The nanobody covered a patch of β-strands and adjoining loops on its target, a lipoyl-binding domain-containing protein from Pseudomonadota. Hydrophobic side chains and glutamates shared the strands, and an acidic loop lay alongside them.

Target sequence: MSEIELRSDVTGSVWRVLLKEGDAVDEDQSLMILESMKMEIPLAASESGRIARILVQEGDAIREGQVVAVLEV

Starting nanobody: QLQLQESGPGLVKPSETLSLTCTVSGGSVSSRGYFWGWIRQPPGKGLEWIGHILENVYTDYEPSLENRVTISVDTSKNQFSLKLSSVTAADTAVYYCAREKGRGYYDHRGQGTLVTVSS

Folding the sequences together gives this model.
Amino acid sequence: MSEIELRSDVTGSVWRVLLKEGDAVDEDQSLMILESMKMEIPLAASESGRIARILVQEGDAIREGQVVAVLEV
Amino acid sequence: QLQLQESGPGLVKPSETLSLTCTVSGGSVSSRGYFWGWIRQPPGKGLEWIGHILENVYTDYEPSLENRVTISVDTSKNQFSLKLSSVTAADTAVYYCAREKGRGYYDHRGQGTLVTVSS
């Protein structure tokens, strides 16, 4: 069992968190929506697995490269 | 190649519900990570964002329209739709469906369909 980190591609904020810790997730399924410069940018799982941790909440400021979630794969 | 096509009645009576469908071809309405939205342009005015839906369930609507708008997806027909209730003449516009990257920021848009609200 391995963990992978999901990172923001943008500096901005967390608009919506769509799933919670413990939820199963499919590859390419969005688990949160980020906002940068009026764009809504879905953050998707890179692999199918289970959400081990969600490290941010709606409204949080985030930076490009910041780890926002951890998947168990 | 992705194409979007609006369909629905061009004339709607006041107080009734405006109902439009967008048919997606050359792609899937179920594709993850895409917003499917509706935008309109009233005569002589700029574009107005109505709302969009992500992954068939997560909706967001323009606050001034929120109480009258429903956007939904029919995956079996590869379509998404707009219902706007209790229409008035102010709802007369060219309506566009779109695949969006943010509110009103689209990378694909339909040709548009004029809907007139009139007795």

Residues are numbered sequentially along each chain, not by an antibody scheme. Initially, the binder's Phe35 and Leu54 rested on target Ile33 and Pro42, while its third complementarity-determining region (CDR3) met target Trp15, Met39 and Glu40. Each variant was made by mutating the running best binder. All structures were computed, and every outcome came from comparing predicted interfaces rather than from measurement.

## Variant 1: positions 32 and 52

Arg32→His altered a CDR1 residue that lay against target Asp28, and His52→Tyr a CDR2 residue that grazed target Glu40. The variant scored level with the starting design and was set aside. His32 touched target Asp28 and Gln29, and Tyr52 hydrogen-bonded to Glu40, but the binder's Phe35 lost its packing against that glutamate and Lys101 its backbone hydrogen bond to it. Gains and losses may have cancelled.

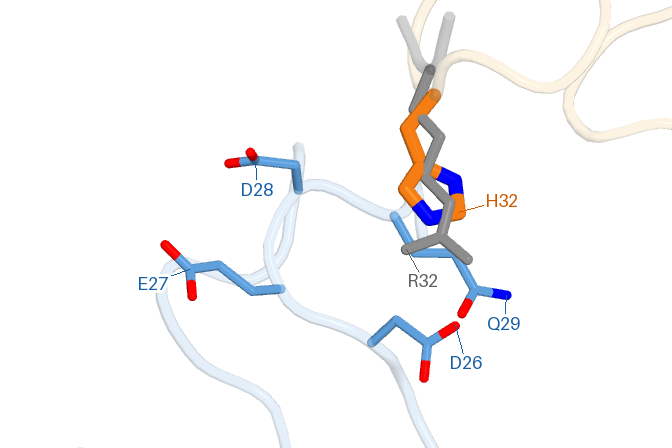
Arg32→His beside target Asp26 to Gln29, with the old side chain in gray, the new in orange and target residues in blue. These views use one predicted model apiece and draw its polar contacts as dashes; the description keeps to bonds found in a majority of the models.

## Variant 2: position 32

Arg32→Tyr alone replaced the arginine resting on target Asp28. It was predicted to boost binding and became the running best. Tyr32 spread across target Asp26, Asp28 and Gln29 and hydrogen-bonded to Asp26. A broad ring tipped with a donor probably suited this acidic loop well enough to outweigh the contacts that binder Lys101 lost with target Met39 and Glu40.

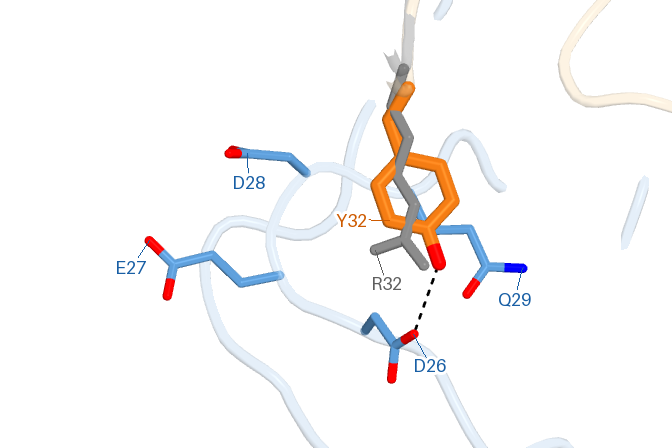
Arg32→Tyr beside target Asp26, Asp28 and Gln29.

## Variant 3: position 32

Tyr32→Ser exchanged the ring lying along that loop for a short hydroxyl-bearing side chain. This variant scored below the running best. Ser32 touched only target Asp28, and binder Glu55 no longer packed against target Ser30. A hydroxyl was apparently insufficient without the ring's reach and surface.

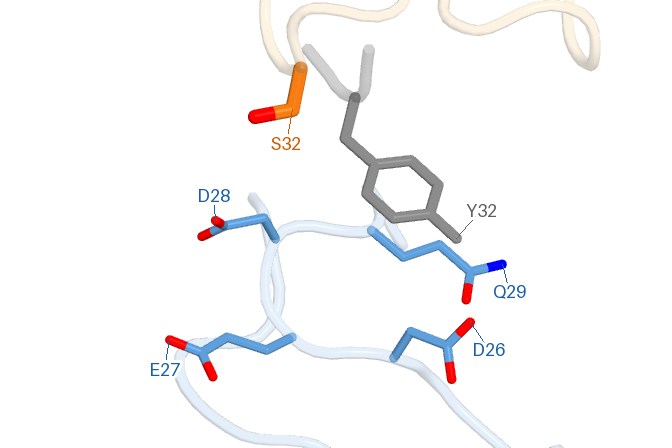
Tyr32→Ser beside target Asp26 to Gln29.

## Variant 4: position 35

In CDR1, Phe35→Leu replaced a ring seated on target Glu40 and Pro42. The mutation was predicted to diminish binding sharply. No reliable pose emerged, so new contacts could not be read. A flat aromatic face may fit against the proline better than branched leucine does.

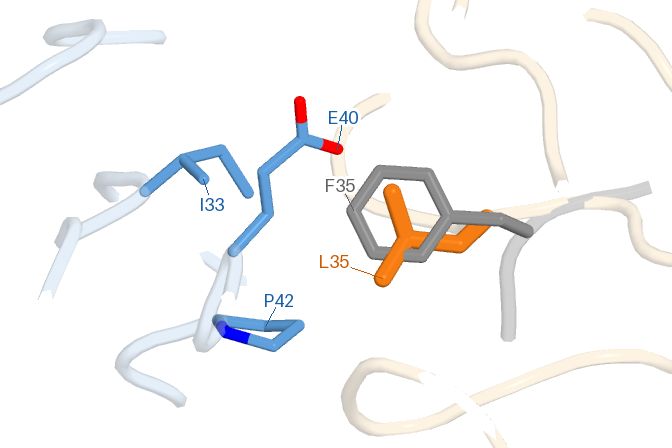
Phe35→Leu near target Ile33, Glu40 and Pro42.

## Variant 5: positions 54, 60 and 102

Leu54→Tyr and Asp60→Ile in CDR2 accompanied Gly102→Met in CDR3. The leucine had touched target Ile33 and Pro42, the aspartate had sat near the like charge of target Glu40, and the glycine had skimmed that glutamate. Together, the mutations scored below the running best.

Tyr54 added a hydrogen bond to target Ser30, Ile60 removed the charge conflict, and Met102 met target Met39. However, binder Glu55 lost a hydrogen bond to Ser30, and binder Tyr58 left target Leu18. The bulkier Tyr54 may have disturbed its neighbours, although no mutation was tested alone.

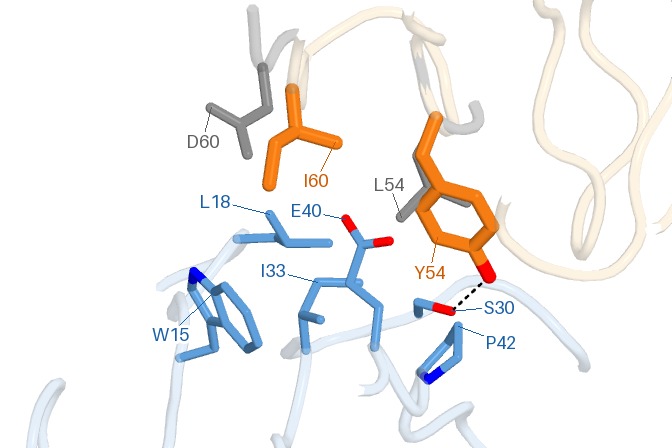
Leu54→Tyr and Asp60→Ile near target Ser30, Ile33, Glu40 and Pro42.

## Variant 6: positions 32 and 58

Tyr32→Phe and Tyr58→Phe each removed a hydroxyl. Tyr32 had hydrogen-bonded to target Asp26, while Tyr58, in CDR2, had bonded to target Trp15 and lain against Arg16, Leu18 and Ile33. The pair scored far below the running best. Both rings stayed on the target, but both hydrogen bonds disappeared, as did binder Phe35's packing against target Glu40. One or both hydroxyls probably supplied anchoring that the rings alone could not.

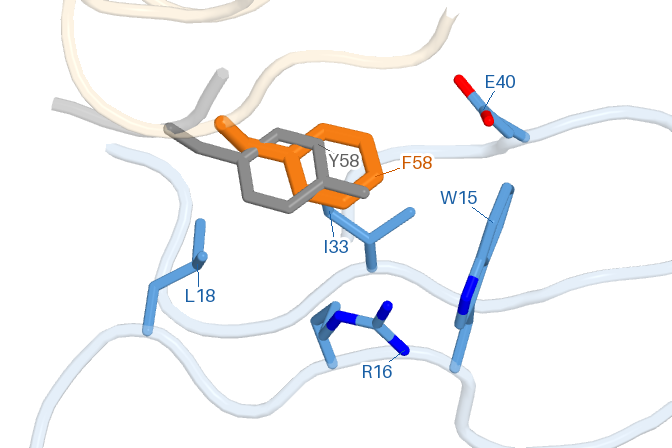
Tyr58→Phe among target Trp15, Arg16, Leu18 and Ile33.

## Variant 7: positions 58 and 103

Here Tyr58→Phe, at the partner of target Trp15, was paired with Arg103→Ala, at a CDR3 residue that now only brushed target Glu40. The combination was predicted to diminish binding. Phe58 packed broadly but again lacked the hydrogen bond, and Ala103 touched target Met39. The milder loss than in variant 6 was consistent with both tyrosine hydroxyls contributing, though the alanine clouded the comparison.

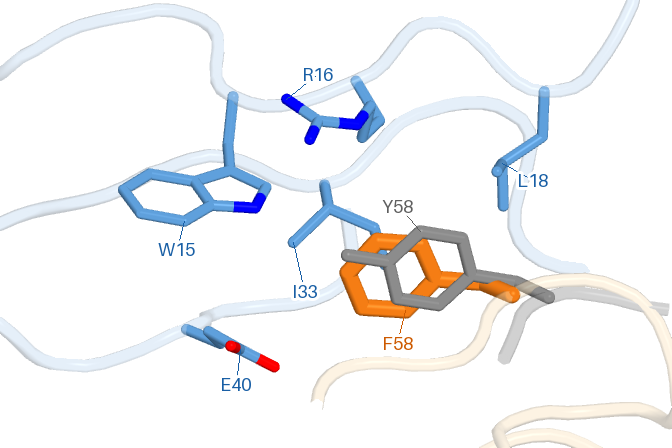
Tyr58→Phe near target Trp15, Arg16, Ile33 and Glu40.

## Variant 8: position 101

Lys101→Leu changed a CDR3 residue in glancing contact with target Met39 and Glu40. It scored far below the running best. The binder could not be placed reliably, a result that the lysine's sparse contacts did not explain.

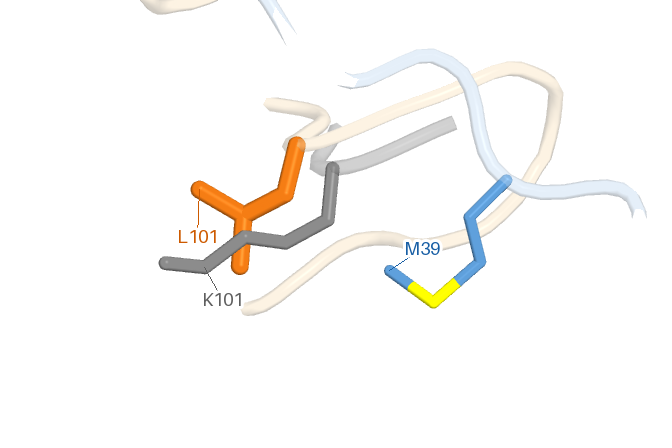
Lys101→Leu near target Met39, with the variant laid onto the earlier design's pose.

## Variant 9: position 101

Lys101→Ile put a β-branched side chain at the same site, on the fringe of target Met39 and Glu40. This too was predicted to diminish binding greatly, and the pose was uncertain. Lysine may have supported the shape of CDR3 or supplied useful positive charge near an acidic target.

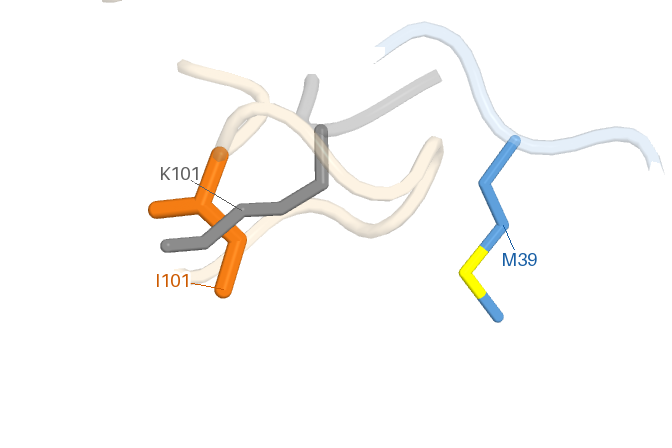
Lys101→Ile near target Met39.

## Variant 10: positions 35, 102 and 103

Phe35→His, Gly102→Asn and Arg103→Phe altered the ring on target Glu40 and Pro42 and two residues that scarcely reached Glu40. The variant scored far below the running best and gave no dependable pose. Variant 4 made the loss of Phe35 a plausible cause, but the CDR3 mutations could also have contributed.

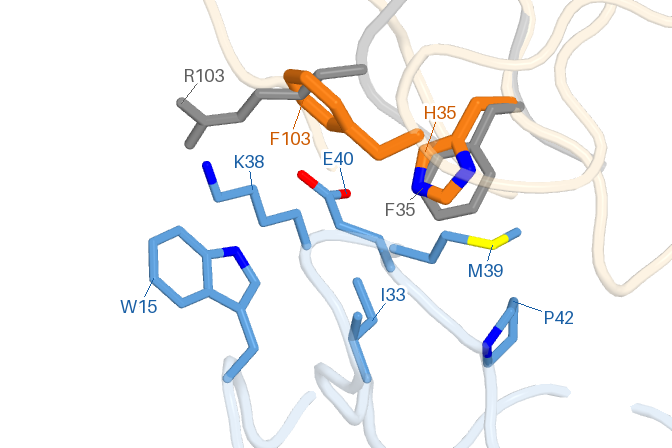
Phe35→His and Arg103→Phe near target Trp15, Met39, Glu40 and Pro42, with the variant laid onto the earlier design's pose.

## Variant 11: positions 101 and 104

Lys101→Leu, at the edge of target Met39 and Glu40, was combined with Gly104→Pro, at a site without stable target contact. Predicted binding was greatly diminished, and the complex could not be modelled with confidence. Because the leucine alone had done the same, the proline's effect remained unknown beyond its failure to compensate.

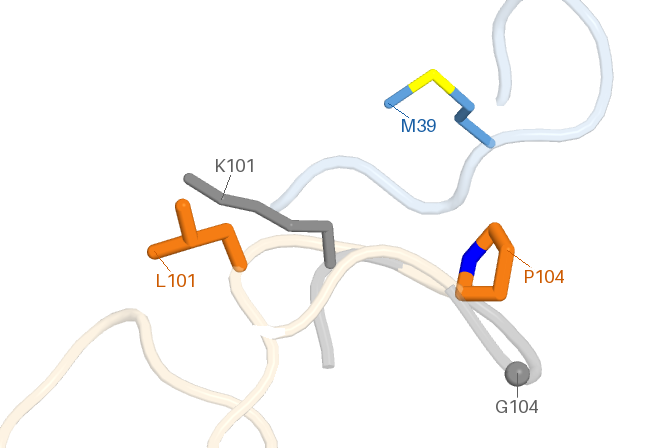
Lys101→Leu and Gly104→Pro near target Met39.

## Variant 12: positions 60 and 103

Asp60→Arg reversed the negative charge beside target Glu40, while Arg103→Ala shortened a residue that lightly touched it. This variant scored above the running best, and both mutations were carried forward. Arg60 packed against Glu40 and formed a salt bridge with it, whereas Ala103 stayed marginal. Turning repulsion into attraction was the likelier cause, although it was not isolated, and the binder's Phe35 and Leu54 each lost some packing.

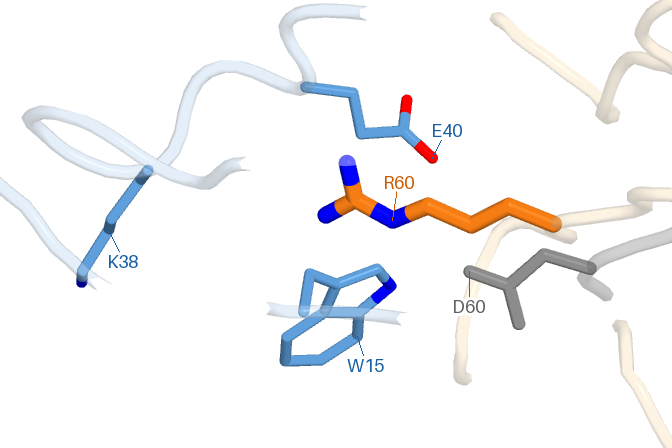
Asp60→Arg near target Trp15, Lys38 and Glu40.

## Variant 13: positions 31 and 102

Ser31→Glu in CDR1 and Gly102→Ser in CDR3 changed residues that had no persistent target contact in the running best. The pair was predicted to diminish binding. Neither replacement engaged the target, so the contacts offered no explanation. CDR3 may have needed the glycine's flexibility.

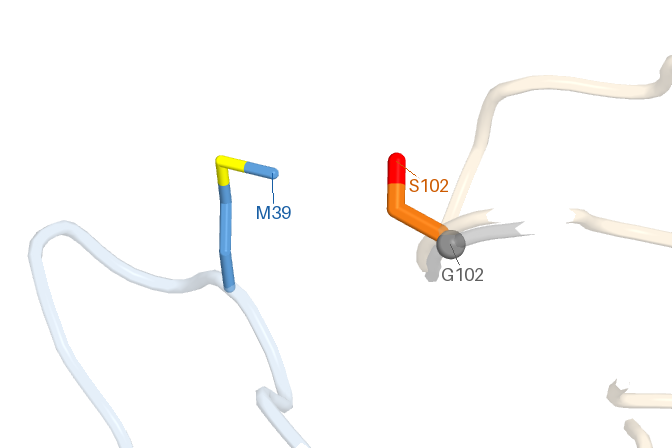
Gly102→Ser near target Met39.

## Variant 14: positions 31, 100 and 103

Ser31→Glu was next combined with Glu100→Ser and Ala103→Arg. Of the old residues, the alanine grazed target Glu40 and the others made no steady contact. The variant scored far above the running best and replaced it.

Arg103 formed a backbone-to-backbone hydrogen bond with target Glu40 and lay against Ile41, while binder Arg60 gained a salt bridge to target Glu35. Glu31 and Ser100 made no lasting contact. Removing Glu100 may have eased repulsion from the acidic target or let CDR3 settle along the strand, but credit could not be assigned to any one mutation.

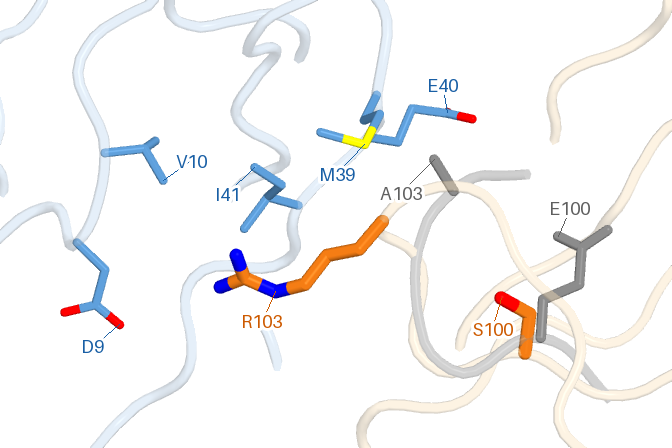
Ala103→Arg and Glu100→Ser near target Met39, Glu40 and Ile41, with the old binder laid onto the new pose.

## Variant 15: positions 32 and 60

Tyr32→Arg and Arg60→Asp restored two starting residues. The tyrosine had covered the target's acidic loop, and the arginine had bridged target Glu35 and Glu40 while touching Trp15. The reversions were predicted to diminish binding markedly. Arg32 formed a salt bridge with target Asp26, but Asp60 again faced the like charge of Glu40, and binder Tyr58 lost packing against Trp15 and Glu40. The new salt bridge apparently could not offset these losses.

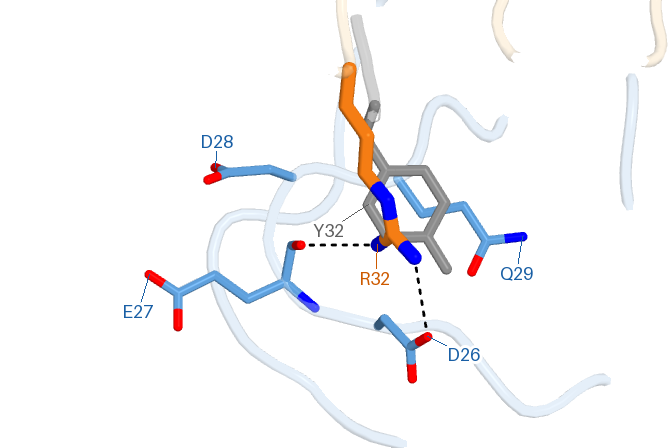
Tyr32→Arg beside target Asp26 to Gln29.

## Variant 16: positions 32, 58 and 60

Tyr32→Asn, Tyr58→Val and Arg60→Tyr replaced, respectively, the hydrogen-bond partner of target Asp26, the ring bonded to target Trp15 and Glu40, and the charge between target Glu35 and Glu40. The variant scored far below the running best, with no trustworthy pose. Losing two aromatic anchors and the salt bridges together probably removed too much of the interface.

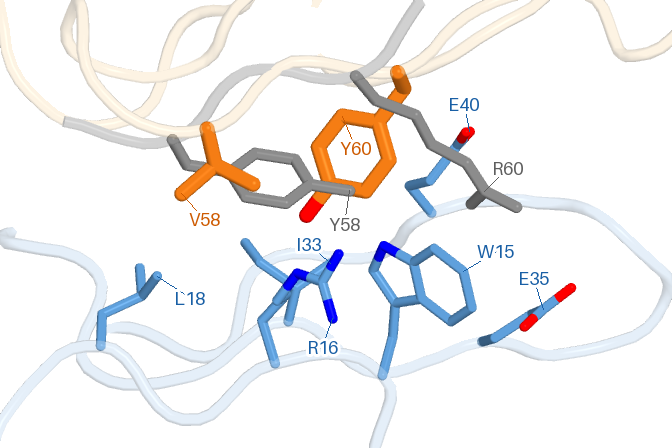
Tyr58→Val and Arg60→Tyr near target Trp15, Ile33, Glu35 and Glu40.

## The resulting interface

Variant 14 was the best overall, scoring far above the starting design with a confidently predicted interface. It carried Ser31→Glu, Arg32→Tyr, Asp60→Arg and Glu100→Ser, with position 103 back at its original arginine.

Final nanobody: QLQLQESGPGLVKPSETLSLTCTVSGGSVSEYGYFWGWIRQPPGKGLEWIGHILENVYTRYEPSLENRVTISVDTSKNQFSLKLSSVTAADTAVYYCARSKGRGYYDHRGQGTLVTVSS

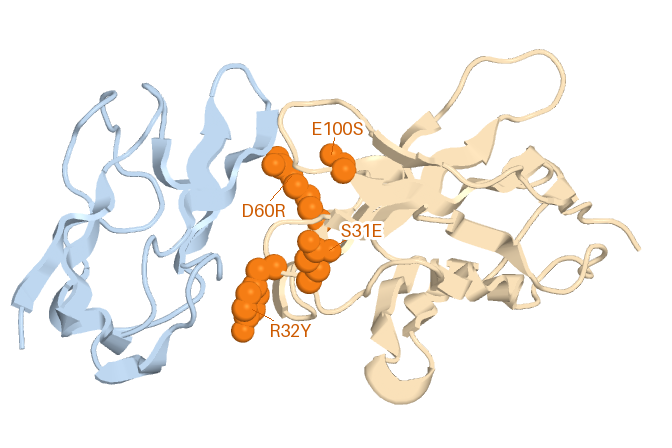
The final complex, with the target in pale blue, the binder in pale orange and side chains that differ from the start as orange spheres.

The predictions favored a binder with aromatic anchors: tyrosine at 32 to cover the target's acidic loop and bond to Asp26, phenylalanine at 35 against target Pro42, and probably tyrosine at 58 to span the patch around target Trp15. They also favored arginine at 60, facing target Glu35 and Glu40. The binder's His52, Tyr58 and Arg103 backbone all hydrogen-bonded to Glu40, while its Glu55 held target Ser30.

The same predictions argued against a small residue at binder position 32, leucine at 35, an acid at 60, or stripping the hydroxyls from Tyr32 and Tyr58. They also favored keeping lysine at 101 over a branched hydrophobic residue, however little of the target it touched.